The target is an acylphosphatase from Lactobacillaceae: MITNEIIVHGLVQGVGFRFMTKLVADQLHVFGTVENLANGDVRIVAQADSETMTHFLTKIKASPSPSGHVETMQVRELTDVQPLHSFRVTG

The starting design is a 90-residue minibinder: MTIFDVLKILLGKLRDFGGEELAEKIESILSKLNPKERKIAEGLVQDNVDDLLSMEGITIEEVEEKPVSEKRLKRVLSNMLKNLRFVFGQ

Modelled complex:
């Protein structure tokens, strides 16, 4: 199990990005959270095995929303994260 | 008040701005959904409505009485239609 923080920059707020991310996460069995940041980015915390994480990141990079566009993604592994059991839109 | 009740108010405002075609397209998709699909649509509608209200600086309680930017309303609801079509195969 890997836990990553993913900061997504682009046309990612006001386009349904958060909910579409949740749909992808639920389909792939990724746990975590997604929230809008004040600077216009979206922050995702994702927990999954390595293969599932690769699929998830690929889907996010291509934008889970047809109205959105991902310019950059910054991925950083988090340590000391408790096991998660759901994927939720938090903010 | 449900999120679909809030959407109904916003669609009314859209129609006041001359956006009848967009409003009808959204309503057409939603009217065809079975209960399982409607639950998924509820989450999508909630997310788009929350984004709009946040951008406008208004609360759900204020939505009926407060003005909403025509440009922003049309943009968010157009994005909602695209998402509905993508999810439900229209």
């Amino acid at each position: 199990m890997i836990t990553n923080e993913i900061i997504v920059h682009g046309l990612v707020q006001g386009v349904g990005f958060r909910f579409m991310t949740k749909l992808v996460a639920d389909q792939l069995h990724v746990f975590g959270t997604v929230e809008n940041l004040a600077n216009g980015d979206v922050r995702i915390v994702a927990q999954a095995d390595s293969e599932t994480m690769t699929h998830f990141l690929t889907k996010i990079k291509a934008s889970p929303s047809p109205s959105g566009h991902v310019e950059t993604m910054q991925v950083r592994e988090l340590t000391d994260v408790q096991p998660l059991h759901s994927f939720r839109v938090t903010g | 008040m449900t999120i679909f009740d809030v959407l109904k108010i916003l669609l009314g405002k859209l129609r006041d701005f001359g956006g009848e075609e967009l409003a009808e397209k959204i309503e057409s998709i939603l009217s065809k959904l079975n209960p399982k699909e409607r639950k998924i649509a509820e989450g999508l509608v909630q997310d788009n409505v929350d984004d709009l209200l946040s951008m406008e600086g208004i609360t759900i309680e204020e939505v009926e009485e407060k003005p909403v930017s025509e440009k922003r309303l049309k943009r968010v609801l157009s994005n909602m239609l695209k998402n509905l079509r993508f999810v439900f195969g229209q």

The site centres on a target loop, Gln13 to Gly16, which leads into a helix carrying Arg18 and a hydrophobic patch of Phe19, Met20 and Leu23. A second target loop, Pro64 to Ser67, and the strand residue Asn36 lie alongside. All structures and outcomes described here are computed, not measured.

The binder meets this surface with helices 3 and 5. On helix 3, Ile40 and Leu44 cover target Phe19, while Asp47 and Asp51 form salt bridges with target Arg18. On helix 5, Asn79 and Asn83 hydrogen-bond to the backbone of target Gly14 and Val15, and Phe86 and Val87 rest against target Met20. Each variant carries substitutions in the binder and is compared with its parent, the best design so far.

The first variant combines Ile40→Lys with Val87→Leu and comes out far ahead in the prediction. Lys40 still lies against target Phe19 and Leu23, as its long aliphatic stem allows, and Leu87 keeps the contact with target Met20. Elsewhere, Asp47 and Asn79 gain backbone hydrogen bonds with target Arg18 and Ser67, respectively, and Met55 reaches target Gln13, although Phe86 leaves target Met20. The gain may reflect better overall seating, but neither substitution can be credited alone. Both are carried forward.

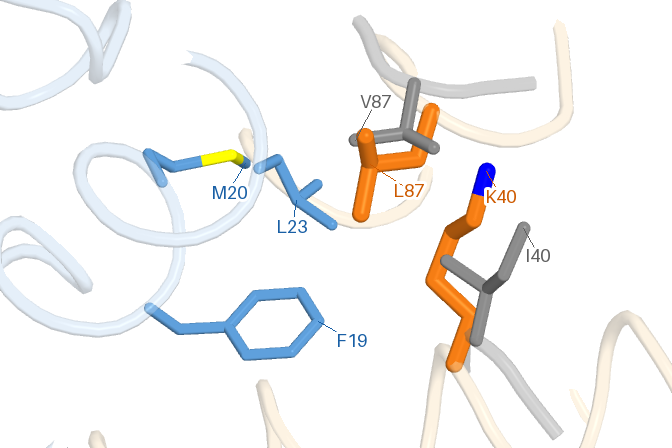
Ile40→Lys and Val87→Leu near target Phe19, Met20 and Leu23, with old side chains gray, new ones orange and target residues blue. Throughout, dashed lines are the polar contacts of just the one model drawn; the text goes by what most predictions agree on, which may be fewer bonds.

With Leu44→Ile and Lys82→Arg, the design ranks far lower than the parent. Ile44 retains target Phe19 and adds Met20. On helix 5, Arg82 contacts target Pro66 and Ser67 but lacks the hydrogen bond that lysine makes to the Pro66 backbone. Asp47 also loses a backbone hydrogen bond to target Arg18, and Asn83 moves off target Pro66, so the added packing seems to come at the expense of the surrounding fit.

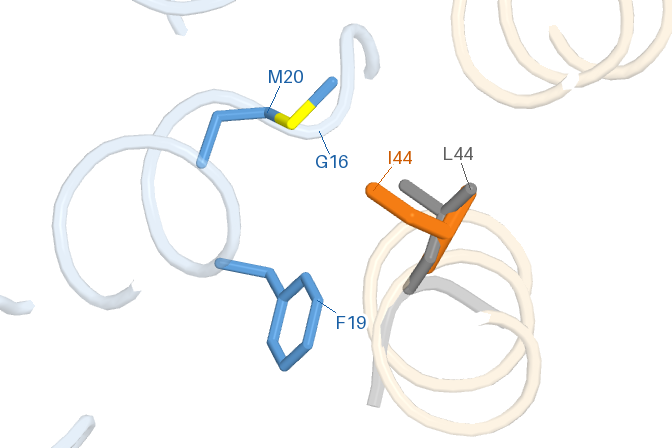
Leu44→Ile beside target Gly16, Phe19 and Met20.

The pair Lys82→Val and Phe86→Tyr is predicted to be neutral, and the parent stays. Both new side chains sit against target Pro66, whose ring suits aliphatic and aromatic partners alike. Valine gives up the lysine's hydrogen bond to that residue's backbone, which suggests the bond is dispensable, unless the tyrosine compensates.

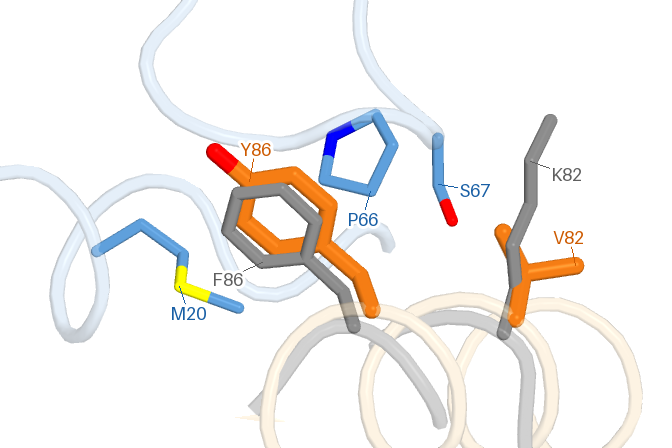
Lys82→Val and Phe86→Tyr with target Met20, Pro66 and Ser67.

When Lys82→Ala accompanies Asn83→Gln, predicted affinity decreases sharply. Ala82 scarcely reaches the target. Gln83 keeps hydrogen bonds to the target's Val15 backbone and Ser67, but loses the bond to Ser65 and the contact with Pro66. Met55 and Asn79 also come away from target Gln13 and Val15, respectively. Asparagine may be just the length to bridge the target loops, though the shortening at 82 could share the blame.

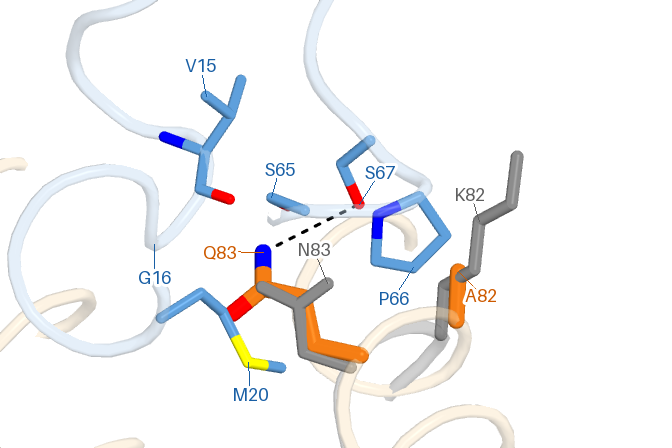
Lys82→Ala and Asn83→Gln among target Val15, Met20 and Ser65 to Ser67.

A variant with Asp50→Asn and Val76→Asn scores far below the parent. The original residues only graze the target, Asp50 at Arg18 and Val76 at Gly14, and neither asparagine makes a lasting contact. The visible cost falls on Asp47, which loses its contact with target Gly16 and its backbone hydrogen bonding with target Arg18. These peripheral positions may help to hold the central ones in place.

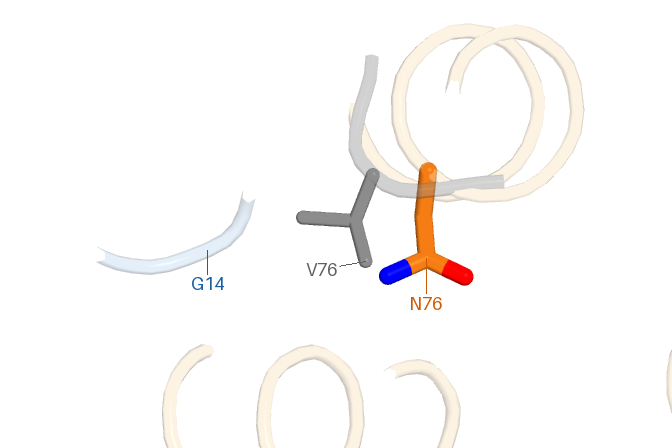
Val76→Asn near target Gly14.

Asp47→Gln together with Leu87→Met is predicted to be strongly deleterious. The binder can no longer be placed reliably, so there are no new contacts to inspect. In the parent, Asp47 pairs with target Arg18 and hydrogen-bonds to the backbone of Arg18 and Phe19. A short carboxylate suits the exposed amides at the start of a helix, so its removal is a likelier cause than the change beside target Met20.

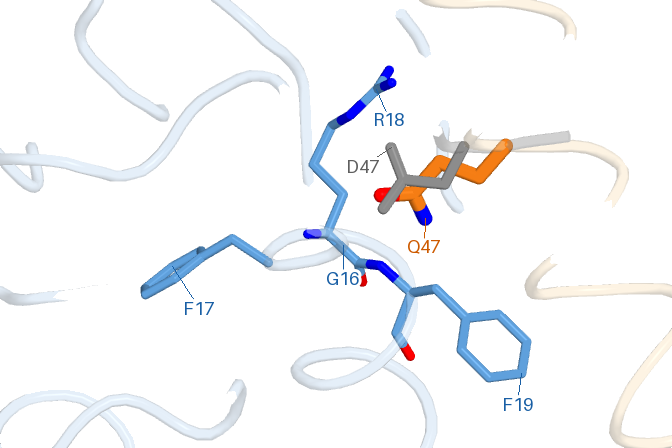
Asp47→Gln facing target Gly16, Phe17, Arg18 and Phe19.

With Asn48→Ile and Leu87→Val, predicted affinity increases greatly. On helix 3, Asn48 only brushes target Val15 and Gly16, whereas isoleucine settles against both. Val87, the starting residue restored, contacts target Met20 as leucine does. The new nonpolar contact at 48 is the plausible source of the gain, since glycine leaves the loop open to close approach, but the substitutions are not tested apart. This variant becomes the parent.

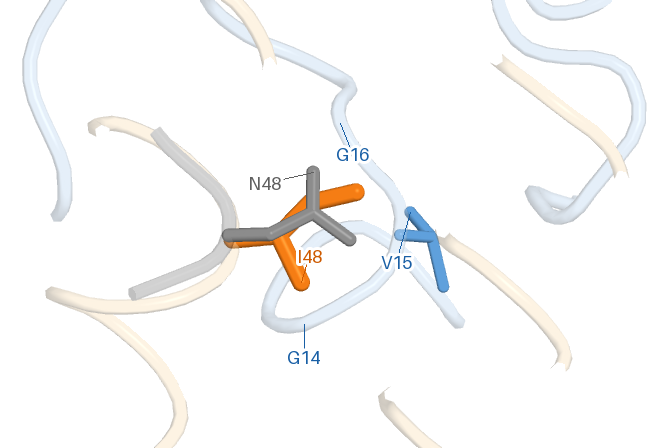
Asn48→Ile beside target Gly14, Val15 and Gly16.

Ile48→Thr and Phe86→Arg leave the design far behind in the prediction. The smaller, more polar threonine has no stable hold on target Val15 and Gly16. Phe86 spans target Met20 and Pro66 in this parent, but arginine retains only Pro66, and Lys82 disengages from that proline. Val87 picks up target Leu23, apparently too little to offset the loss of hydrophobic contact on both helices.

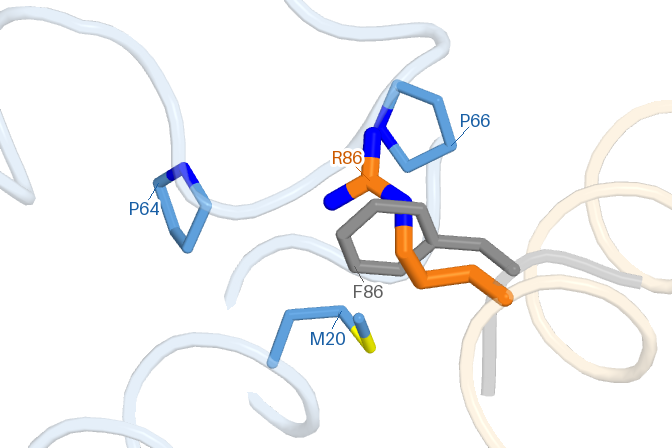
Phe86→Arg with target Met20, Pro64 and Pro66.

The aromatic pair Lys40→Tyr and Phe86→Trp ranks lower than the parent. Tyr40 touches target Leu23 as well as Phe19, where this parent's lysine touches only Phe19, and Trp86 keeps target Met20 and Pro66. However, Asn83 loses its hydrogen bond to target Ser67. The bulkier rings may shift the neighbouring polar contacts.

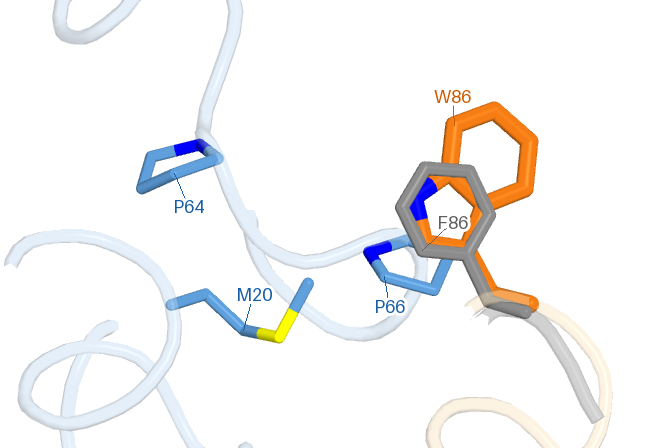
Phe86→Trp near target Met20, Pro64 and Pro66.

Combining Asp47→Tyr with Asp50→Glu decreases predicted affinity. Tyr47 lies against target Arg18 and Phe19, extends to target Val89 and preserves the hydrogen bond made by its own backbone. The salt bridge and the side-chain bonds to the target backbone are gone, and Glu50 remains as marginal to target Arg18 as aspartate is. A large ring seems an incomplete substitute for the carboxylate.

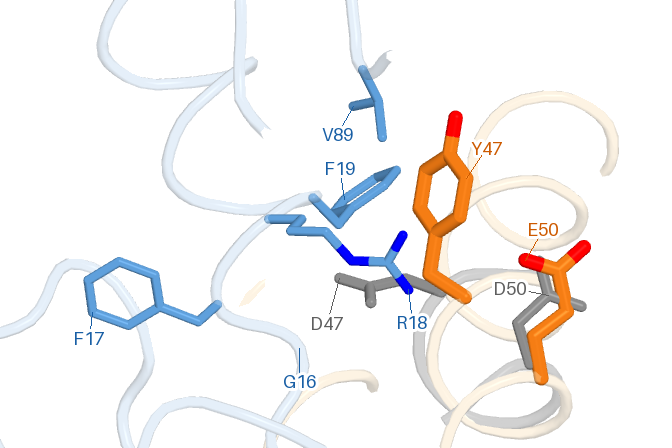
Asp47→Tyr and Asp50→Glu with target Gly16 to Phe19 and Val89.

Lys40→Leu with Lys82→Val scores about level with the parent and is not carried forward. Leu40 takes over the contact with target Phe19, and Val82 again touches target Pro66 without a hydrogen bond. In this parent, nonpolar contact appears sufficient at both positions, with little need for positive charge.

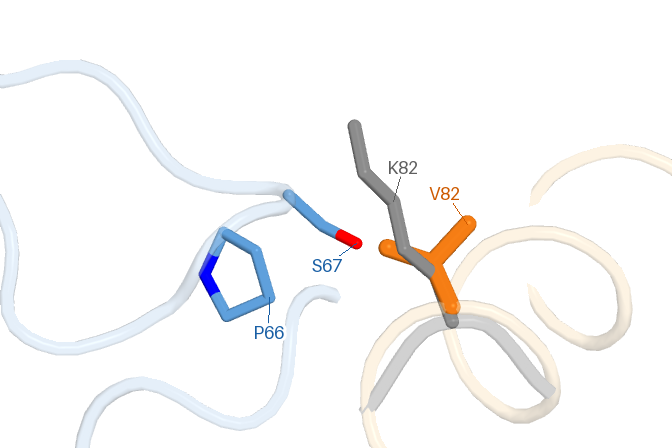
Lys82→Val beside target Pro66 and Ser67.

The variant bearing Lys40→Ala and Asp51→Val ranks far lower, and no dependable binding arrangement emerges. In the parent, Asp51 lies against target Gln13 and Gly14, hydrogen-bonds to the target's Gly14 backbone and Asn36, and pairs with target Arg18. Valine can supply none of those polar interactions. That probably dominates, although alanine also removes most of the side chain that covers target Phe19.

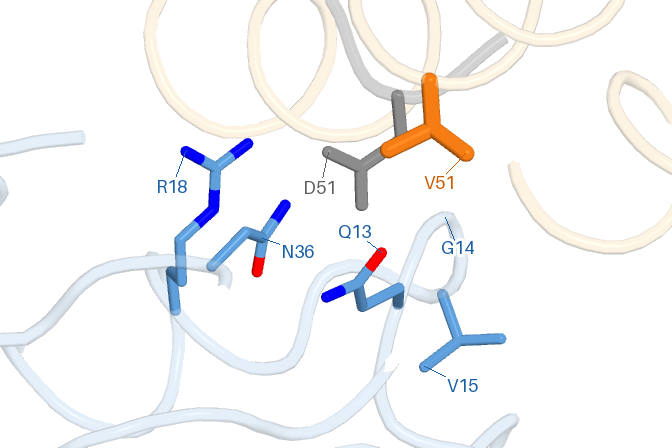
Asp51→Val among target Gln13, Gly14, Val15, Arg18 and Asn36.

Gly43→Arg plus Val76→Gln comes out far behind in the prediction. Both turn marginal positions into direct contacts: Arg43 leans on target Phe19 from helix 3, and Gln76 hydrogen-bonds to the backbone of target Gly14 from helix 5. Yet Asp47 loses backbone hydrogen bonding with target Arg18, and Met55 leaves target Gln13. The longer side chains may wedge helix 3 out of position.

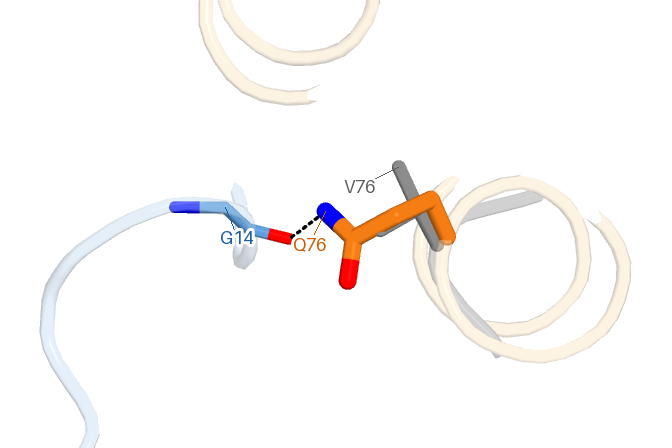
Val76→Gln next to target Gly14.

For Asp47→Asn and Asp51→Ala, predicted affinity decreases steeply, and the binder's placement becomes uncertain. Together they remove the salt bridges to target Arg18. Asparagine preserves the size of Asp47 and some hydrogen-bonding ability, but that appears insufficient when the side chain at 51 is also cut back.

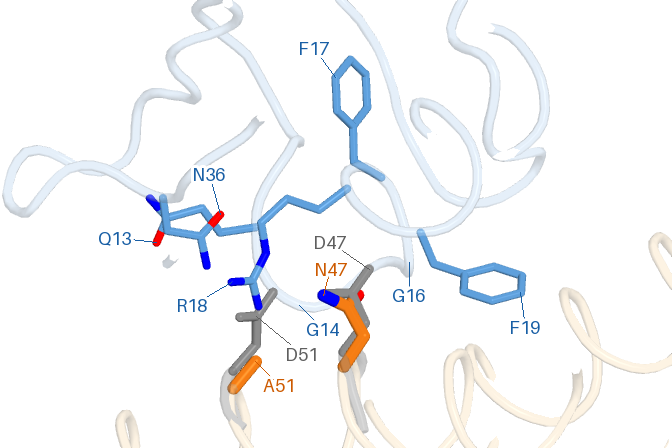
Asp47→Asn and Asp51→Ala with target Gly14, Arg18, Phe19 and Asn36.

Ile48→Met paired with Phe86→Ala scores below the parent. Methionine maintains contact with target Val15 and Gly16, while Ala86 touches target Pro66 but falls short of Met20. Asp47 also loses a hydrogen bond to the backbone of target Arg18. The missing ring may explain the decline, though a more flexible side chain at 48 could contribute.

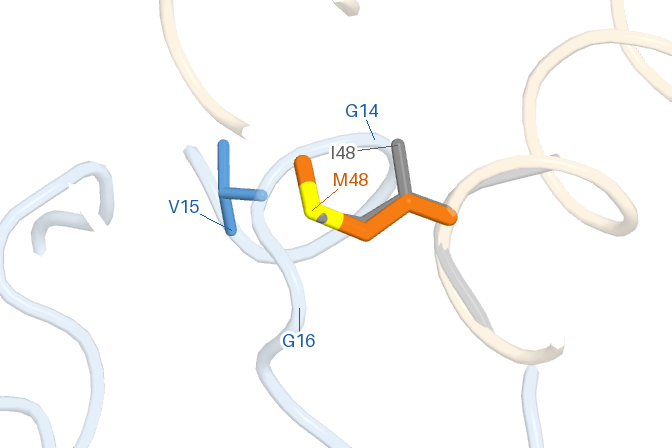
Ile48→Met beside target Gly14, Val15 and Gly16.

Together, Gly43→Phe and Asn83→Ser are predicted to be highly deleterious. Phe43 gains contact with target Phe19, but Ser83 only skims the surface, without the asparagine's hydrogen bonds to target Val15, Ser65 and Ser67. Asn79 and Lys82 also lose their bonds to target Ser67 and Pro66, respectively. Serine looks too short to link the loops, and bulk at 43 may carry its own cost.

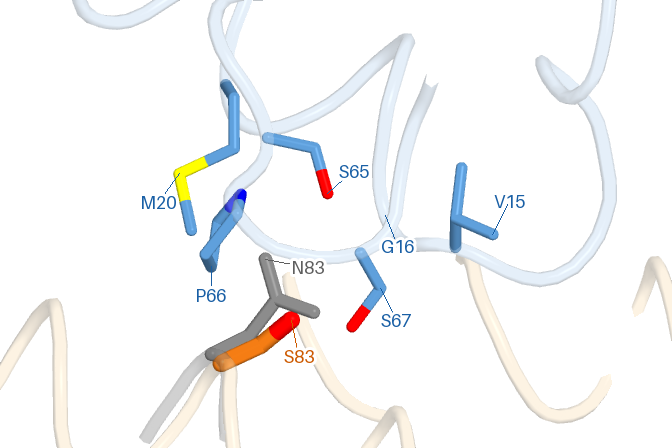
Asn83→Ser among target Val15, Met20 and Ser65 to Ser67.

With Leu44→Asn and Phe86→Val, the design comes out behind in the prediction. Asn44 still meets target Phe19, but offers a polar amide to the ring. Val86 keeps target Pro66 and loses Met20, and Lys82 lets go of that proline, while Val87 gains target Phe19. Poorer coverage of the hydrophobic patch is a reasonable reading.

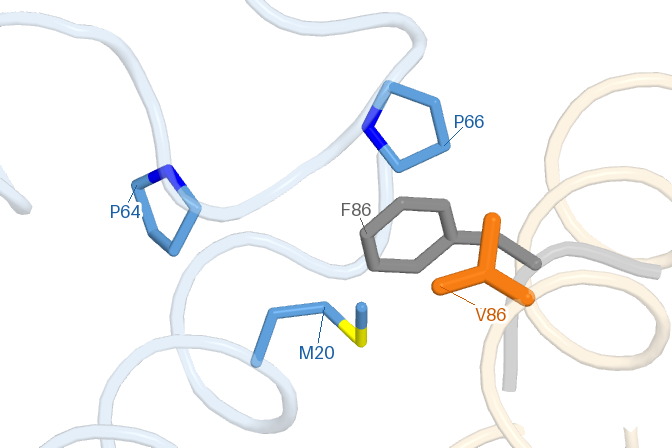
Phe86→Val with target Met20, Pro64 and Pro66.

Asp47→Pro and Asp51→Ala give a variant that scores far below the parent, with no trustworthy model of the complex. The carboxylates that pair with target Arg18 are again absent. Proline also lacks the amide hydrogen that a regular helix needs, so it may distort helix 3 as well.

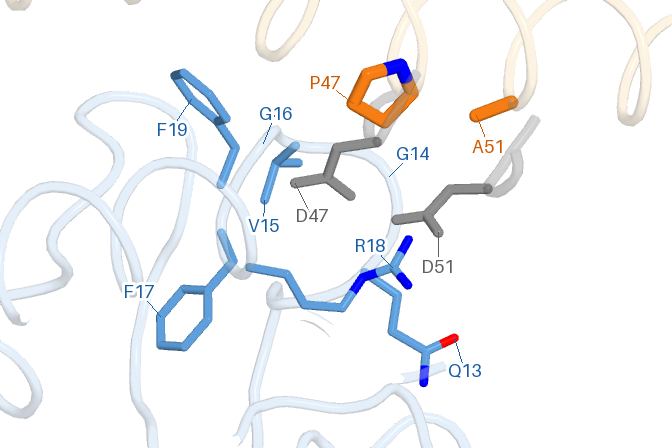
Asp47→Pro and Asp51→Ala along target Gln13 to Phe19.

The best design is the variant made by Asn48→Ile and Leu87→Val. Because position 87 returns to valine, it differs from the start only by Ile40→Lys and Asn48→Ile. It ranks far higher than the starting design, and its interface is predicted with confidence.

Its sequence is: MTIFDVLKILLGKLRDFGGEELAEKIESILSKLNPKERKKAEGLVQDIVDDLLSMEGITIEEVEEKPVSEKRLKRVLSNMLKNLRFVFGQ

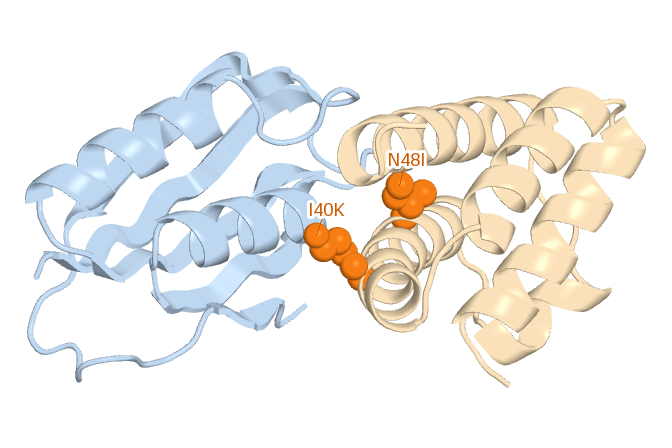
The final complex, with the target pale blue, the binder pale orange and the side chains that differ from the start as orange spheres.

The predictions favor a binder with short polar side chains at the centre of its interface. Asp47 and Asp51 engage target Arg18 and the nearby backbone, and every variant that replaces either falls behind. Asn79 and Asn83 link the target's two loops, and variants with a longer or shorter residue at 83 rank far lower.

Around this centre, the predictions favor well-fitted nonpolar contacts: Ile48 on target Val15 and Gly16, Leu44 on target Phe19, Met55 on target Gln13, Phe86 across target Met20 and Pro66, and Val87 on target Met20. There is some latitude for lysine or leucine at 40, lysine or valine at 82, and probably tyrosine at 86. Since the substitutions come in pairs, these preferences remain inferences. On that evidence, the things to avoid are loss of the central acids, polar residues at 48, small, charged or oversized residues at 86, and changes at 43, 50 or 76 that may unseat the central hydrogen bonds, even when they add contacts of their own.